Client: This site mixes exposed hydrophobic side chains with acidic groups and open backbone, so a binder has to cover greasy surface while satisfying polar atoms. The target is a DUF2442 domain-containing protein from Parabacteroides goldsteinii.

Its sequence is: MILLVTSAEYLGKYSLLCTFNNGEKRKVDLTPLLEYPAYKELADEKEFIRYGVDGTVFWANGADIAPEYLLEHGVEC

The starting design, a 93-residue minibinder, is: GPEEALKSPILQELQKEMAELYEKVKDDPEAMQEVIKALAKKMQEEGIPYEEFEDFLEGKMKIRSEGSPEAQIIRGPFMRFMVRALQEYEKLQ

Predicted complex (target, then binder):
Amino acid sequence: MILLVTSAEYLGKYSLLCTFNNGEKRKVDLTPLLEYPAYKELADEKEFIRYGVDGTVFWANGADIAPEYLLEHGVEC
Amino acid sequence: GPEEALKSPILQELQKEMAELYEKVKDDPEAMQEVIKALAKKMQEEGIPYEEFEDFLEGKMKIRSEGSPEAQIIRGPFMRFMVRALQEYEKLQ
């Protein structure tokens, strides 16, 4: 089964509460990603909060985050 | 399973066709949605099993996850396009 993000709620401080099509839920701190070139523009919180959800968490600049990363690096909640 | 599906000549040719179509429509959301629907119908007409295409995509994702740290984080626009085609094909099942 291909893992998908079904919802993502902004919790502040570059953290998202993600739900998945496998019924899991994770609180994910995405601050570590902001050092990578693809995500560095999102260090501006006004840009960070303008994400969408369509199977992944994605932004208008073309960046996205694989659901597997969110599931693996998030905290169960 | 994914290892067997990755070796399928039919699925390899399908991915090549999907890549060519993706490049033509990647900047046109309406055309992209039409191409995704057409690909789902093509898979149905050609009798491609849903589970084999799903296994193929899972195999591709696994290979990519063995790459650089950034490659493990990004799903990427072409993979998203193929997953959307799989989702559309699921509706025809």

Consultant: All structures and binding effects discussed here are computed predictions, not experimental findings. Each trial is compared with the parent, the best design up to that point.

Client: What happens with E70→I + Q87→F, in the binder's helices 5 and 6?

Consultant: It ranks far lower than the starting design. In the parent, E70 rests against target Y36 and Q87 grazes target L4. The variant cannot be placed reliably on the target, so there are no new contacts to explain the drop or to separate the two mutations.

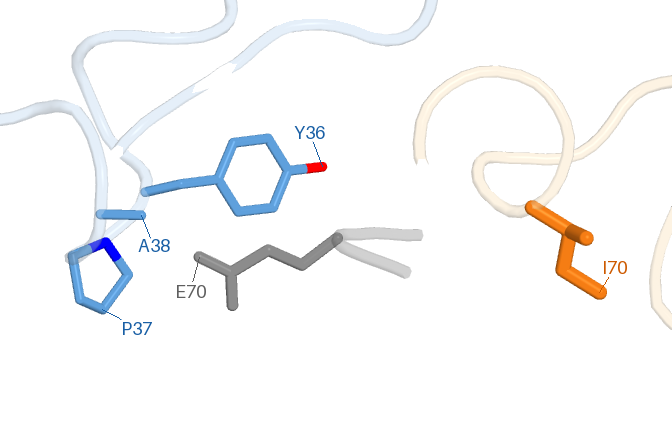
E70→I laid onto the parent's pose near target Y36, P37 and A38, with the old side chain gray, the new one orange and target residues blue. Throughout, dashed lines are the polar contacts of just the one model drawn; only those that persist from model to model count as bonds in the text.

Client: And I74→M, in the loop after helix 5?

Consultant: Predicted binding is improved, and this becomes the parent. I74 only skims target Y39, D64 and A66, whereas M74 settles against Y39. The flexible, unbranched methionine probably reaches the aromatic ring more easily.

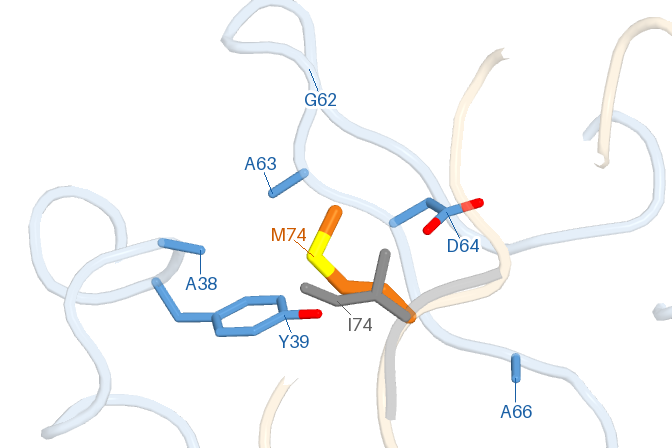
I74→M among target residues including Y39, D64 and A66.

Client: What about E51→Q, in helix 4?

Consultant: It scores level with the parent and is not kept. Neither side chain holds a lasting contact with the target, which may be why removing the charge matters little.

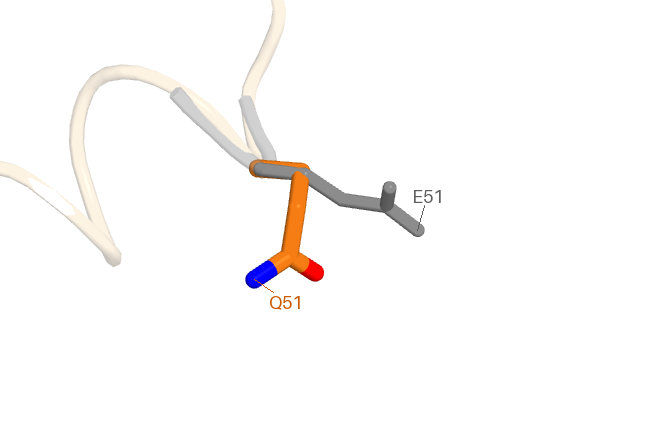
E51→Q, with no target residue close enough to draw.

Client: How does E54→Q + R75→K fare, in helix 4 and the loop?

Consultant: The modelled interaction gets much weaker. Q54 still lies against target I2. K75 keeps arginine's packing with target T56, A66 and P67, but loses the hydrogen bond to the L3 backbone and the salt bridge to E68. Lysine's single amine seems a poor substitute for the longer, forked arginine, although the trial does not isolate that mutation.

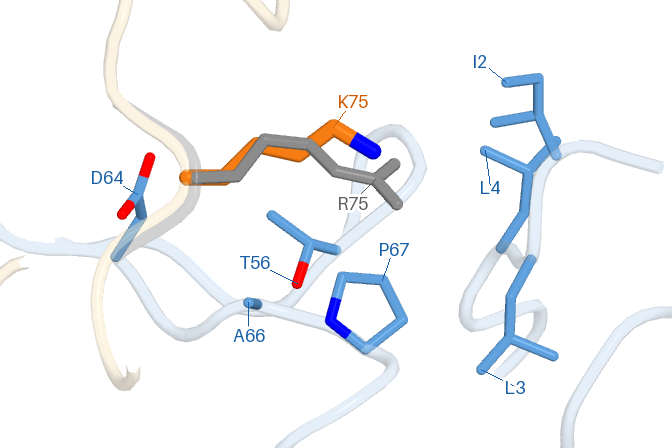
R75→K with target L3, T56, D64, A66 and P67.

Client: And P69→N, in helix 5, as part of P69→N + R75→Q?

Consultant: That scores far below the parent. N69 loosens proline's contact with target Y36. Q75 retains the backbone hydrogen bond to target D64 and contact with A66, but gives up L3, T56, P67 and E68. Binder L57 and V83 also leave target I2, and binder R80 leaves T56, suggesting that the pair disturbs the wider interface.

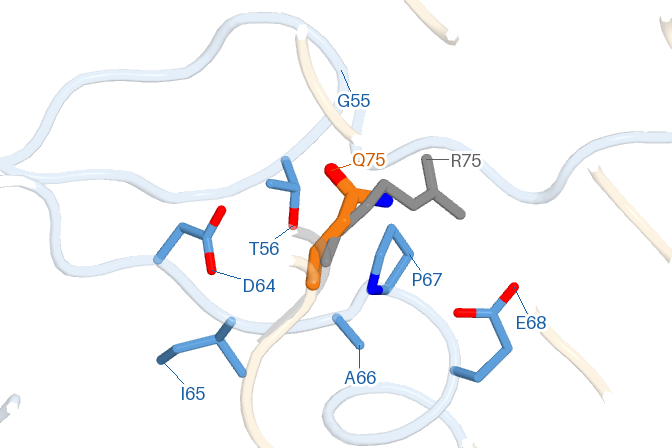
R75→Q with target T56, D64, A66, P67 and E68.

Client: What does Q72→F + I73→M do in helix 5?

Consultant: Predicted binding is reduced. Q72 hardly reaches the target, while F72 meets its E68, Y69, E72 and H73, and M73 keeps isoleucine's partners. Elsewhere, binder E54 gains a hydrogen bond to the target I2 backbone, while binder L57 and P69 lose their packing. Covering acidic groups with a nonpolar ring may be costly, but either mutation could be responsible.

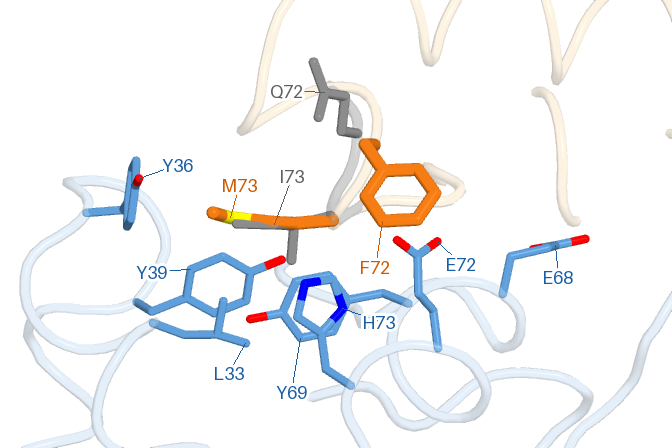
Q72→F + I73→M near target L33, Y36, Y39, E68, Y69, E72 and H73.

Client: What about V83→K, in helix 6?

Consultant: It ranks far lower. V83 sits against target I2, and the lysine variant has no dependable bound arrangement. A plausible reason is that a long, charged side chain fits badly into this hydrophobic contact.

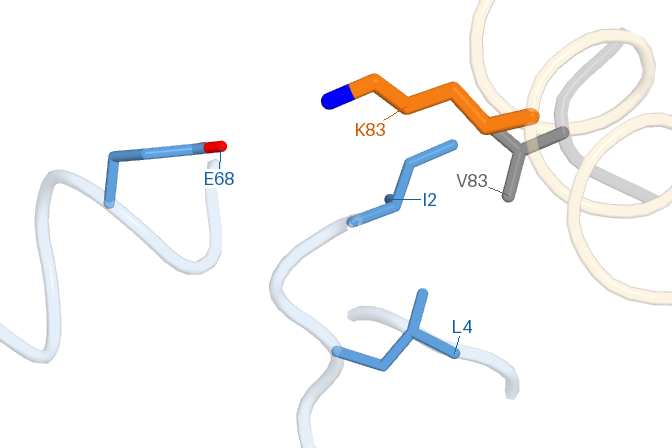
V83→K beside target I2, L4 and E68.

Client: And M74→W + R80→Y, in the loop and helix 6?

Consultant: Predicted binding is greatly reduced. The parent's M74 contacts target Y39, and its R80 lies across target T56, F58 and D64. Two bulky rings may not fit here, but the variant's placement is too uncertain to show that.

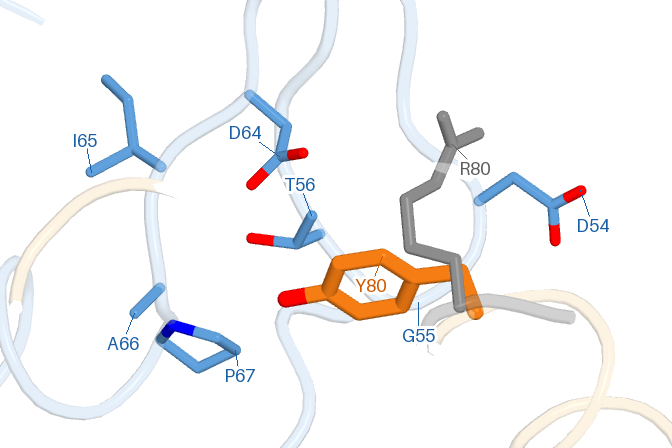
R80→Y near target D54, T56 and D64.

Client: How does E54→W + P69→R turn out?

Consultant: This pair scores far below the parent. W54 keeps the contact with target I2 and adds M1, while R69 touches target Y36 as proline does. The contacts do not explain the loss.

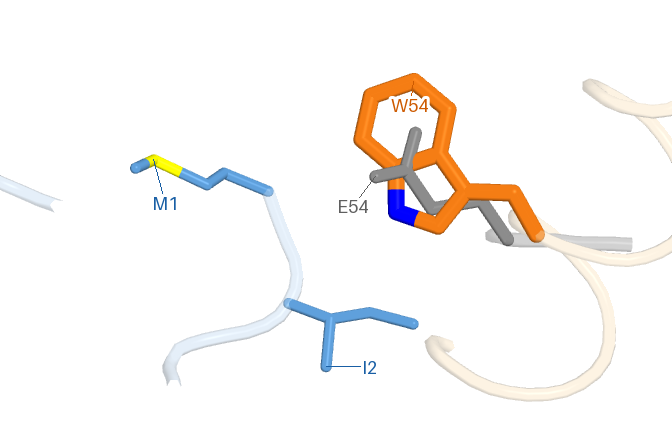
E54→W beside target M1 and I2.

Client: What about two tyrosines, L57→Y + I73→Y, in helices 4 and 5?

Consultant: The modelled interaction becomes much weaker. Y57 stays on target I2. Y73 stays among target L33, Y36, Y39 and Y69, even adding a hydrogen bond to Y36. However, binder E58 loses its hydrogen bond to the target M1 backbone, and binder M61 and R80 part from target I2 and F58, respectively. The larger rings may shift the binder out of place.

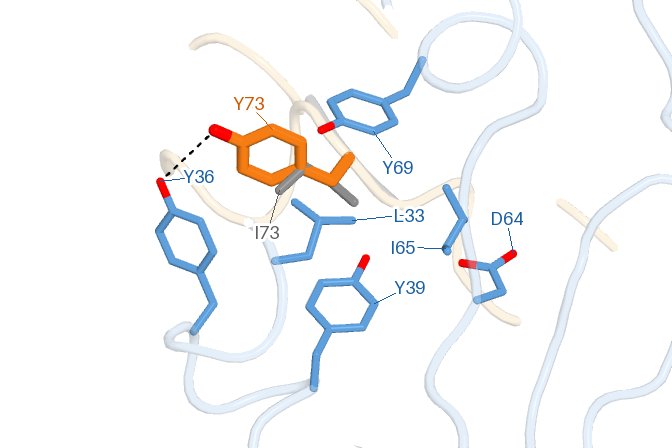
I73→Y among target L33, Y36, Y39 and Y69.

Client: And I73→L + R80→L?

Consultant: It ranks far lower than the parent. L73 preserves isoleucine's contacts, but L80 only brushes target D54 and T56, where arginine covers T56, F58 and D64. Binder P69 also comes away from target Y36. Leucine probably lacks the reach and positive charge that suit the acidic surface facing position 80, though this trial alone cannot assign the blame.

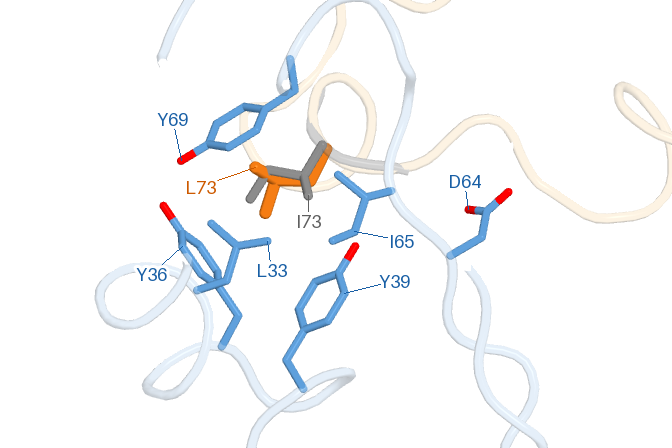
I73→L among target L33, Y36, Y39 and Y69.

Client: Does the charge reversal K41→E, in helix 3, matter?

Consultant: Predicted binding is essentially unchanged, so the parent stays. Neither lysine nor glutamate makes steady contact with the target from there.

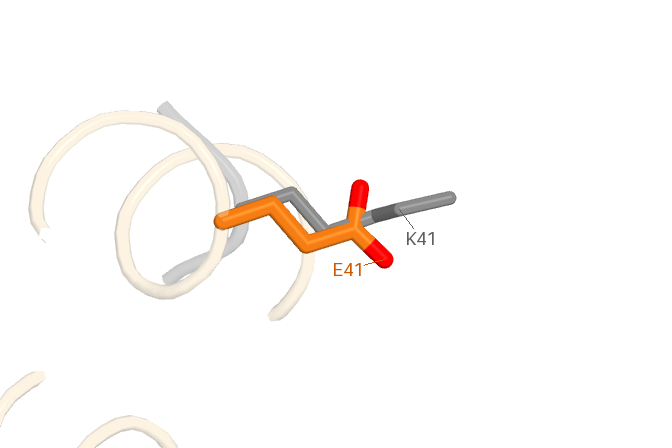
K41→E, with no target residue within drawing distance.

Client: What does I73→L do alone?

Consultant: It ranks about the same and is not adopted. Leucine fills the same pocket of target L33, Y36, Y39 and Y69 and keeps the main-chain hydrogen bond with A66. Binder R75 and R80 each shed a packing contact without evident cost. This points to R80→L as the likely source of the earlier pair's large drop.

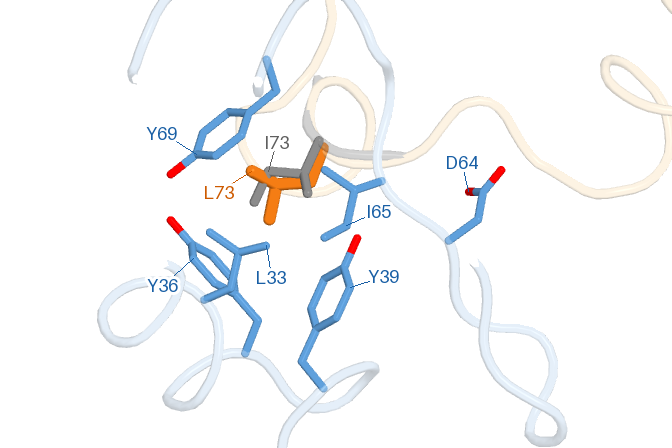
I73→L on its own, surrounded by target L33, Y36, Y39 and Y69.

Client: And Q87→R?

Consultant: The variant scores on a par with the parent, and Q87 stays. Arginine turns a glancing contact with target L4 into packing and forms a salt bridge with D54, while binder M74 picks up target A38. The cost of ordering and desolvating the arginine may cancel those gains.

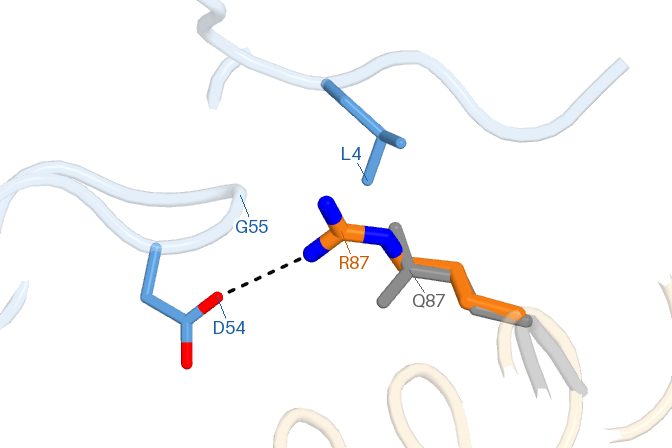
Q87→R near target L4, D54 and G55.

Client: What about the smaller side chain of I73→V?

Consultant: The modelled interaction holds steady, and the parent is retained. Valine loses target Y36 but keeps L33, Y39, Y69 and the main-chain bond with A66. Binder L57 and L86 also slip off target I2. The pocket appears to tolerate several aliphatic shapes.

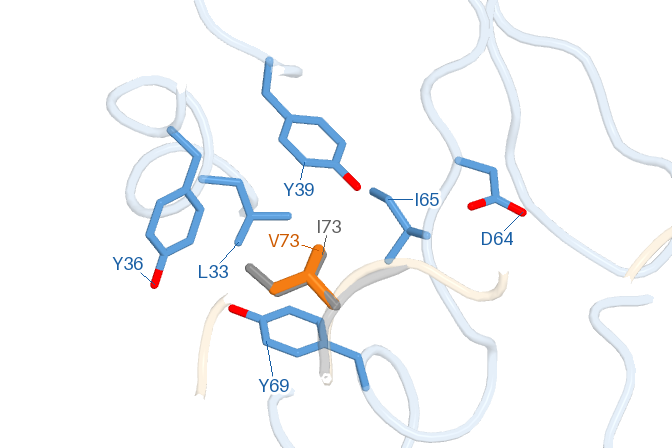
I73→V among target L33, Y36, Y39 and Y69.

Client: How does E58→L + M61→A fare, in helix 4?

Consultant: It scores above the parent and is carried forward. L58 trades glutamate's hydrogen bond to the target M1 backbone for nonpolar packing against M1 and I2, while A61 largely withdraws from I2. Binder E54 moves its packing from target I2 to M1 and hydrogen-bonds to the I2 backbone, and binder L57 and P69 lose their contacts. Leucine may suit this hydrophobic terminus while alanine makes room, but neither is tested alone.

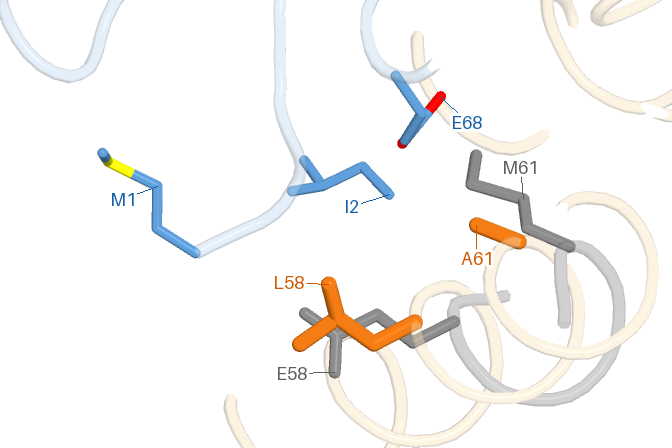
E58→L + M61→A beside target M1, I2 and E68.

Client: Which design is best overall?

Consultant: The one carrying E58→L + M61→A + I74→M, which ranks far higher than the start and has a confidently predicted interface.

Its sequence is: GPEEALKSPILQELQKEMAELYEKVKDDPEAMQEVIKALAKKMQEEGIPYEEFEDFLLGKAKIRSEGSPEAQIMRGPFMRFMVRALQEYEKLQ

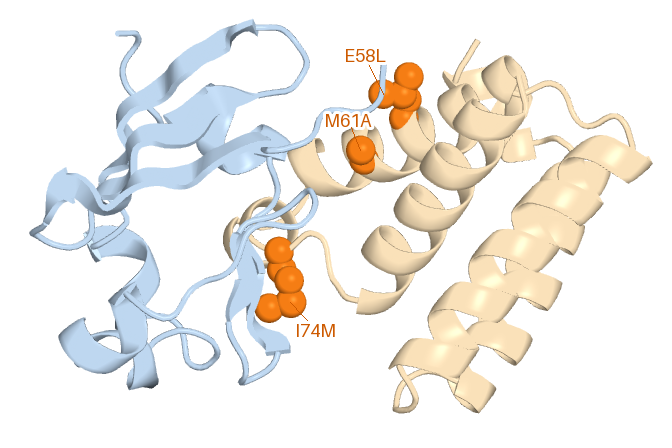
The final complex, with the target pale blue, the binder pale orange and the mutated side chains L58, A61 and M74 as orange spheres.

Client: So what does this target want from a binder?

Consultant: The predictions favor an aliphatic residue at binder position 73, whether isoleucine, leucine or valine, in the target's tyrosine-rich pocket, and methionine at 74 against target Y39. Backbone hydrogen bonds from binder 73, 75 and 76 to target A66 and D64 hold this segment in place. Arginine appears preferred at 75, reaching target L3 and E68, and at 80, lying over target T56, F58 and D64, though that evidence comes from paired mutations.

Around target M1 and I2, they favor nonpolar cover from binder L58 and L86, with a small residue at 61 and a hydrogen bond from E54. They argue against lysine at 83 and against replacing either arginine. Every pair that introduces an aromatic ring ranks lower, so added bulk deserves caution, and extra contacts alone do not ensure stronger predicted binding.